Shaping a nanobody against a Costars domain protein

The starting design is a nanobody that rests all three of its CDR loops on the target, a Costars domain-containing protein from Sar.

Target sequence: MQDKINDEIEELKKDIQRLGKKNTLGKFSVPFGQLFDDEKAQQYYEALVGTLKAAKKQGVVDFQGQILLKGQHDKIEIILNQE

Starting nanobody: QVQLVESGGGLVQPGGSLRLSCAASGSTFSDYVIGWYRQAPGKQRELVAHIYNESYIGYADSVKGRFTISRDNAKNTVYLQMNSLKPEDTAVYYCNEVDVDYRRGGLRVFPSDGSWGQGTQVTVSS

Backbone model:
Amino acid sequence: MQDKINDEIEELKKDIQRLGKKNTLGKFSVPFGQLFDDEKAQQYYEALVGTLKAAKKQGVVDFQGQILLKGQHDKIEIILNQE
Amino acid sequence: QVQLVESGGGLVQPGGSLRLSCAASGSTFSDYVIGWYRQAPGKQRELVAHIYNESYIGYADSVKGRFTISRDNAKNTVYLQMNSLKPEDTAVYYCNEVDVDYRRGGLRVFPSDGSWGQGTQVTVSS
Repeated sequence: MQDKINDEIEELKKDIQRLGKKNTLGKFSVPFGQLFDDEKAQQYYEALVGTLKAAKKQGVVDFQGQILLKGQHDKIEIILNQE
Repeated sequence: QVQLVESGGGLVQPGGSLRLSCAASGSTFSDYVIGWYRQAPGKQRELVAHIYNESYIGYADSVKGRFTISRDNAKNTVYLQMNSLKPEDTAVYYCNEVDVDYRRGGLRVFPSDGSWGQGTQVTVSS
């Protein structure tokens, strides 16, 4: 389980760079809804929100708030801190 | 992180009503999804309702149409209005912060860390 989460976090870096744009601080950033709705991401991640939270705990990504709800939080930016 | 205290339980007759309160202290309350659970003697704790805001509410099938969850962020409180109460609603009721997960098998709503308060007893009996 932990090895799969770590593999998903590494792939998450690639997906954020593929889908996102650099923000004003030079970091790749993508809206949560865009990442969630991506066809590859839907097939690859077992539970994307869980992977995002694990990545945030590791410092790999950042995003505002305590929870990511599809629909409610589609515009929350997922920021890549570690490429 | 939010600390939650349940209140409002009591003894009522079948068909009666109660309103439970889940009061928060400490953290920014509006950032959390709050769920009401219940546990009857000899049974597992079960989710009965959850709320993020007025547009994000869910109910267990066993309580739909009878229970209404609401929240007042100015008072840091979530309410469970329980109408048309039945003996099978007898349980200790707990509120907790919940998390949401989108798996291929569907939506899951689960407690964020597994800590539980004292709860509030609801007894429906003639």

Every structure and outcome described here comes from computation, not from experiment. Numbering runs sequentially along each chain, and residues belong to the nanobody unless marked as the target's.

V33 in CDR1 and Y52, N53 and Y56 in CDR2 gather around a target loop that carries I67, L69, Q72 and H73. In CDR3, V100 also meets target L69, while Y102 lies against target F36, V49, L69 and K70. Salt bridges join D99 to target K53 and R103 to target E46. Each mutant is compared with the baseline, the best design so far.

1. What happens with D31N and Y52V? The pair is expected to hurt badly. In the baseline, D31 only grazes the target, whereas Y52 lies against target L69, Q72 and H73 and hydrogen-bonds to that histidine. The mutant has no reliable pose. Valine lacks tyrosine's reach and hydroxyl, making Y52V the likelier cause, though the swaps are not separated.

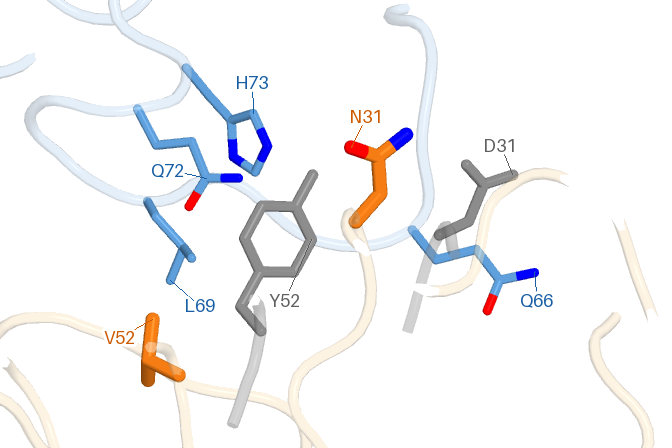
Y52V and D31N, with old side chains in gray, new ones in orange, and target Q66, L69, Q72 and H73 in blue. Here and below, any dashes link polar atoms that lie close in one sampled model; the text follows the consensus of the predictions, so the two can differ.

2. How do D31M and V33I in CDR1 fare? They are predicted to be neutral, so the baseline stays. M31 still only skims the target loop. I33 keeps target I67 but loses target L69, while Y52 picks up target I67, which suggests an even trade of nonpolar contacts.

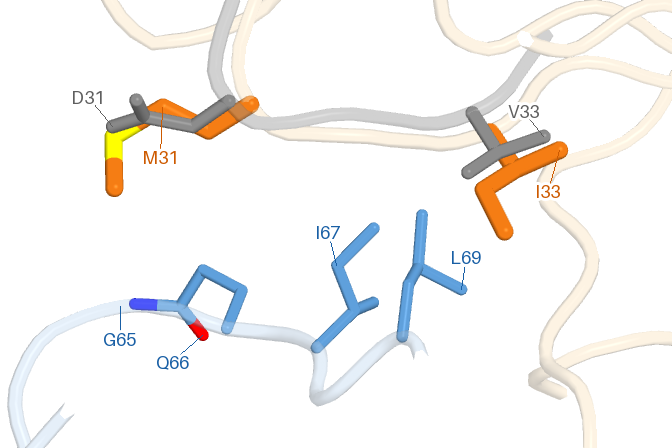
V33I and D31M beside target G65, Q66, I67 and L69.

3. What does Y56W do in CDR2? This swap is expected to help, and it enters the baseline. Tryptophan rests on target L69 and Q72, just as tyrosine does. Since the partners are the same, the gain may come from a broader ring covering them more fully.

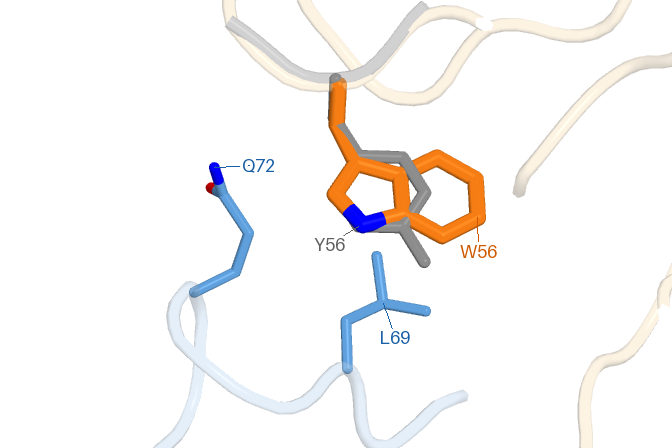
Y56W with target L69 and Q72.

4. What about G106V and R108Y in CDR3? Together they are predicted to be beneficial, and both are carried forward. Position 106 has no lasting target contact before or after, and Y108 gains only a light touch on target A47. Elsewhere, new hydrogen bonds reach the target backbone, from W56 to target K70 and from D101 to target L48 and V49. Packing is lost between W56 and target Q72, and between R103 and target A47. The benefit may be indirect, through a reseating of the loops.

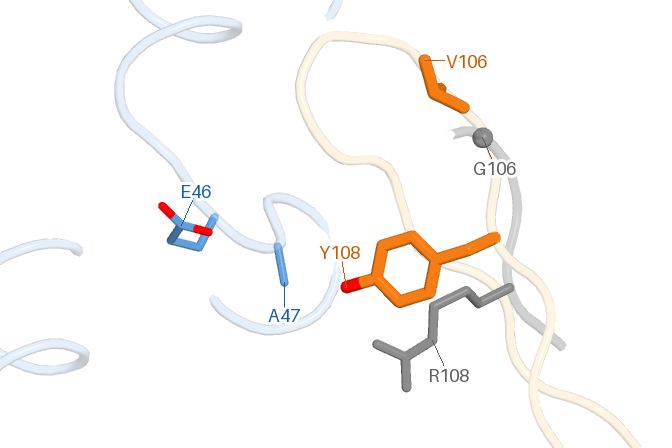
R108Y and G106V with target E46 and A47.

5. How does Y102W compare? The predicted effect is neutral, and tyrosine stays. In this baseline, Y102 contacts target F36, V49 and K70 and hydrogen-bonds to that lysine's backbone. Tryptophan keeps the packing and adds target L69 but gives up the bond, so gain and loss may cancel.

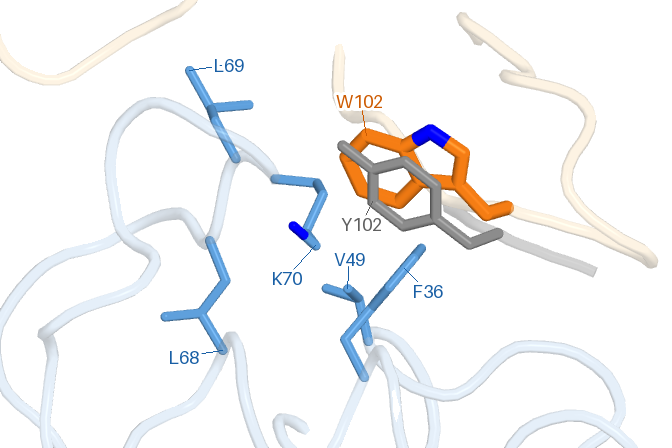
Y102W among target F36, V49, L68, L69 and K70.

6. What follows from Y102R with G105F? This mutant is predicted to be strongly deleterious and cannot be placed with confidence. Arginine puts a charge where a ring meets nonpolar target F36 and V49. Phenylalanine adds bulk where glycine just brushes target F36 and Q42. Either could be responsible.

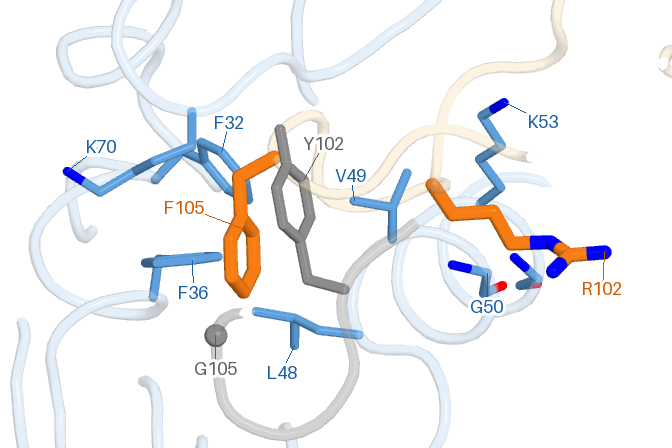
Y102R and G105F laid onto the baseline pose, with target residues including F36, V49, K53 and K70.

7. And R103K with R104T? These swaps are expected to hurt greatly, and no dependable pose emerges. R103 forms the salt bridge to target E46, while R104 hardly reaches target Q42 and Q43. Lysine preserves the charge at 103, so arginine's length and forked tip may matter, but the threonine could also be to blame.

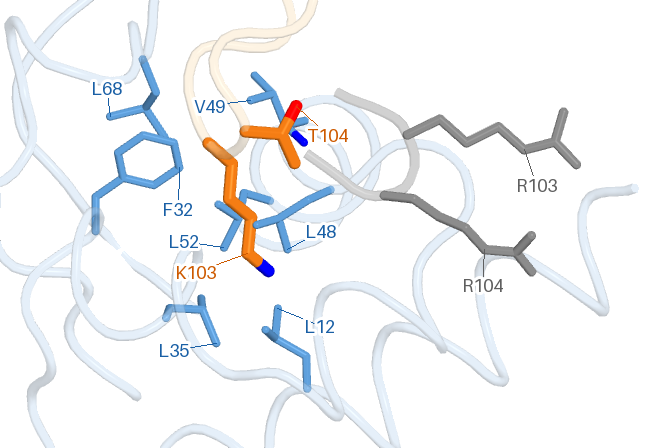
R103K and R104T overlaid on the baseline pose, with target residues including F32, L48, V49 and L68.

8. Where do Y52N and R104Q lead? The prediction is again strongly deleterious. Asparagine can form hydrogen bonds but has no ring to spread over target L69, Q72 and H73. R104 has only glancing contacts to lose, which points to position 52, although the mutant's placement is too uncertain to confirm this.

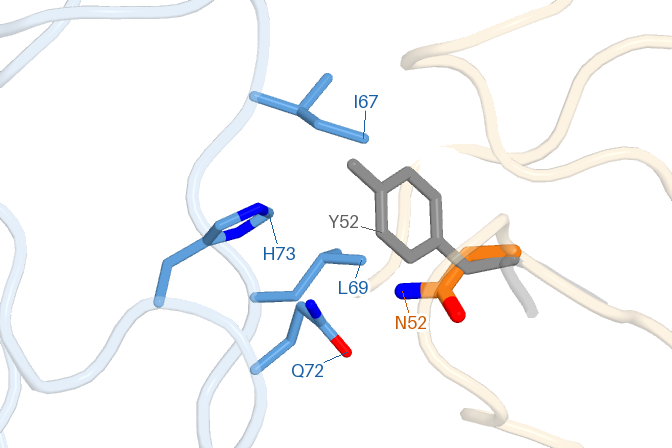
Y52N set onto the baseline pose beside target I67, L69, Q72 and H73.

9. What if Y102V is paired with G105R? The combination is expected to hurt severely, with no trustworthy pose. Valine is nonpolar but probably too short to span target F36, V49 and K70 as tyrosine does. Replacing flexible G105 with a long, charged residue may also disturb CDR3.

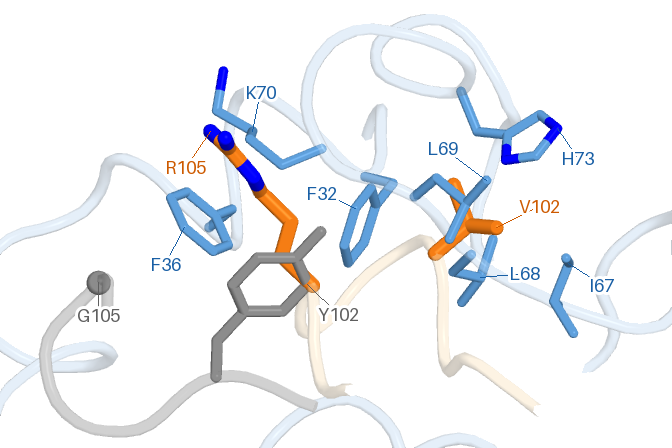
Y102V and G105R superimposed on the baseline pose, with target residues including F36, L69 and K70.

10. How does the design respond to D31V and Y52D? They are predicted to be highly deleterious, leaving its position on the target unresolved. D31 only brushes target I67. Aspartate at 52 would remove the ring and bring a charge near nonpolar target L69, a plausible cost.

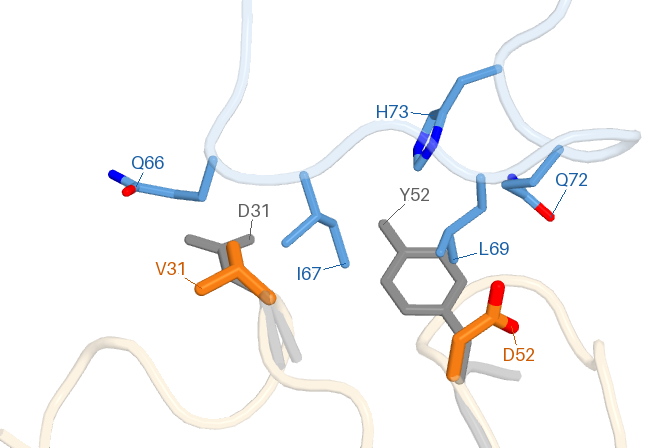
Y52D and D31V laid onto the baseline pose, with target Q66, I67, L69, Q72 and H73.

11. What if D31G accompanies Y52D? This too is expected to hurt badly and gives no reliable pose. Glycine and valine at the marginal position 31 lead to the same result, which strengthens the inference that the shared loss of Y52 from the target loop is what matters.

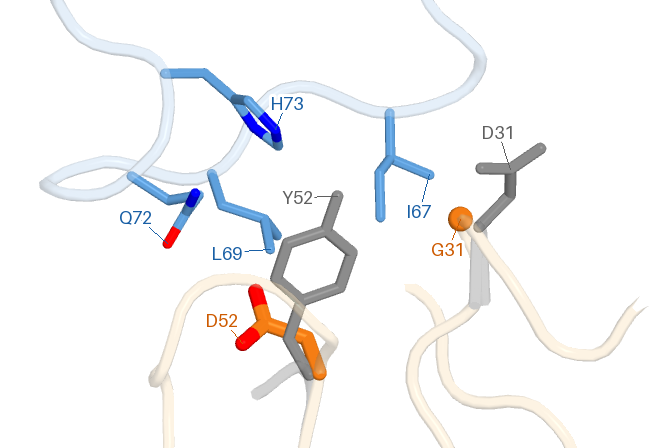
Y52D and D31G overlaid on the baseline pose, with target I67, L69, Q72 and H73.

12. What comes of W56Y with D101F? A strongly deleterious effect is predicted, without a credible pose. W56Y undoes the earlier swap beside target L69. D101 sits against target A47 and V49 and hydrogen-bonds to the backbone of target L48, V49 and G50. Aspartate suits the exposed NH groups at the start of a helix, and a bulky phenyl ring probably cannot take its place.

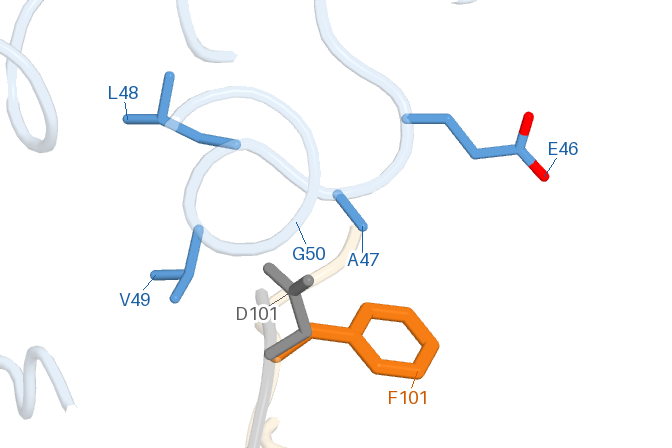
D101F with target E46, A47, L48, V49 and G50.

13. What does D101P do alone? It is expected to hurt greatly. The nanobody can no longer be placed reliably, and here a single swap is responsible. Proline has no carboxylate to offer the backbone of target L48, V49 and G50, and it may also force CDR3 into a different shape.

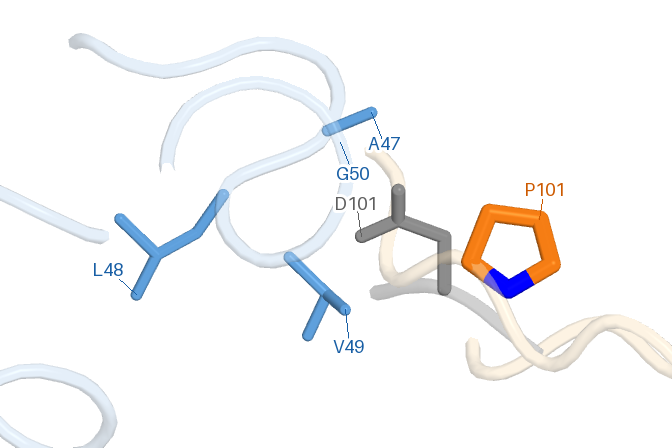
D101P with target A47, L48, V49 and G50.

14. How about R104L and G105D? The pair is predicted to be highly deleterious, and its pose is uncertain. R104 merely skims target Q42 and Q43, as G105 does target F36 and Q42, so direct contacts do not explain the result. Altered loop shape or the shift toward negative charge might.

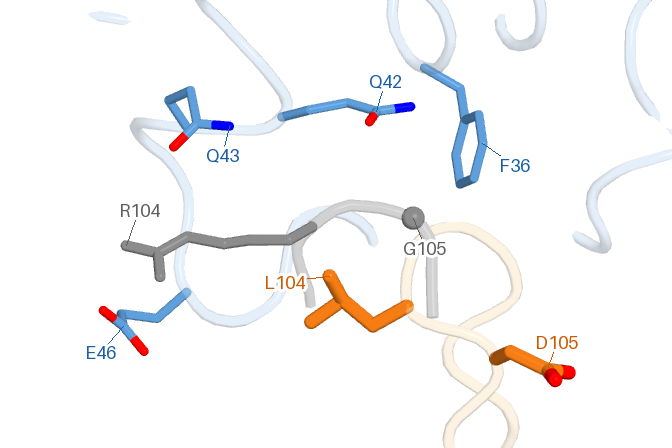
R104L and G105D set onto the baseline pose, with target F36, Q42, Q43 and E46.

15. What is the effect of N53D with R104G? They are expected to hurt, though less drastically. D53 retains asparagine's hydrogen bond to target Q72, and position 104 still grazes target Q42 while losing target Q43. W56 loses its bond to the backbone of target K70, which may account for part of the decline.

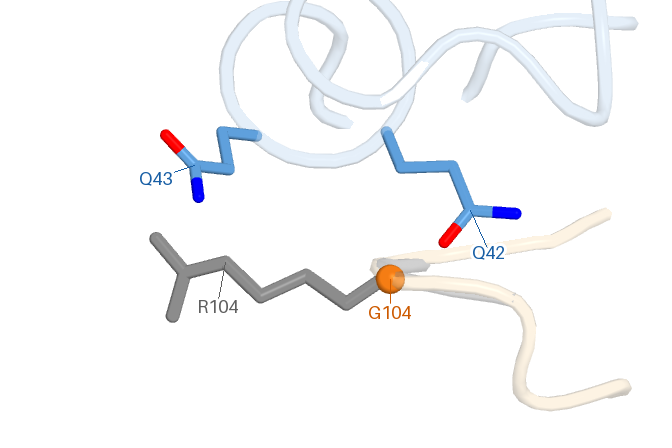
R104G with target Q42 and Q43.

16. How do V33L and Y102W behave together? They are predicted to be beneficial, and both join the baseline. Position 33 shifts from target L69 to target I67. W102 keeps target F36, V49 and K70 and adds target L69, at the cost of tyrosine's hydrogen bond. Meanwhile V100 eases away from target L69, and D101 loses its bond to target L48. Because Y102W alone is predicted to be neutral, the gain seems to need L33, either by itself or in partnership with the larger ring.

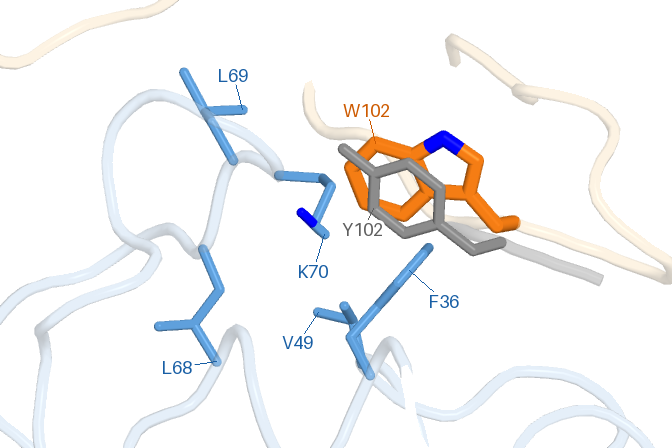
Y102W beside target F36, V49, L68, L69 and K70.

17. What results from W56Y and V100P? The mutant is expected to hurt severely and has no dependable pose. In the baseline, W56 covers target L69 and bonds to the backbone of target K70, while V100 makes only faint contacts. The starting design holds its pose with Y56, so proline distorting CDR3 next to D101 is the likelier explanation.

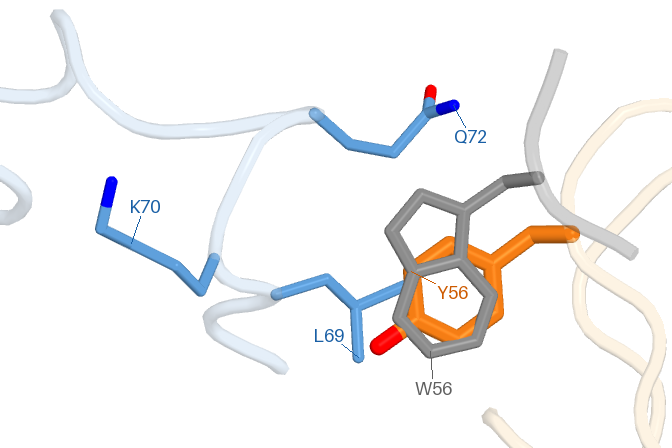
W56Y with target L69, K70 and Q72.

The best design overall is mutant 16, which carries V33L, Y56W, Y102W, G106V and R108Y. Together these swaps are predicted to be strongly beneficial relative to the start, and the interface is modelled with confidence.

Final nanobody: QVQLVESGGGLVQPGGSLRLSCAASGSTFSDYLIGWYRQAPGKQRELVAHIYNESWIGYADSVKGRFTISRDNAKNTVYLQMNSLKPEDTAVYYCNEVDVDWRRGVLYVFPSDGSWGQGTQVTVSS

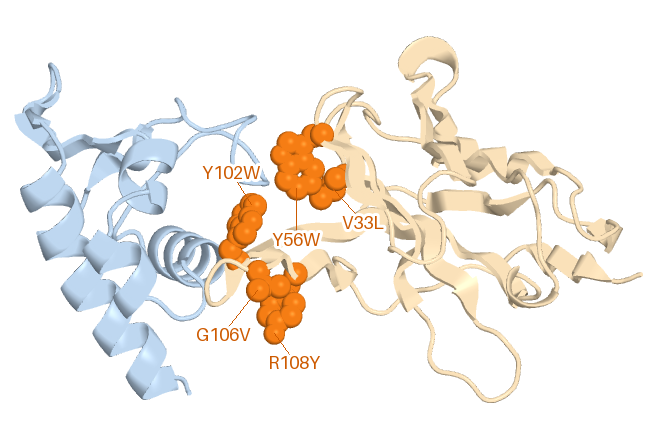
The whole final complex, with the target in pale blue, the nanobody in pale orange, and side chains that differ from the start as orange spheres.

Against this target, the predictions favor aromatic rings around target L69: tyrosine at 52, tryptophan at 56, and tryptophan or tyrosine at 102, which also reaches target F36 and V49. Leucine at 33, resting on target I67, is favored alongside W102. V106 and Y108 are favored as a pair despite little direct contact.

Among the polar contacts, aspartate at 101, bonded to the backbone of target V49 and G50, has the clearest support. The favored design also keeps N53 bonded to target Q72, and the salt bridges from D99 to target K53 and from R103 to target E46, although none of these is tested alone.

The predictions argue against proline at 101. Less directly, because the evidence comes from paired swaps, they discourage small residues at 52, nonaromatic ones at 102, proline at 100, phenylalanine at 101, and replacing R103, R104 or G105. In CDR3, light contact with the target does not mean a position is free to change.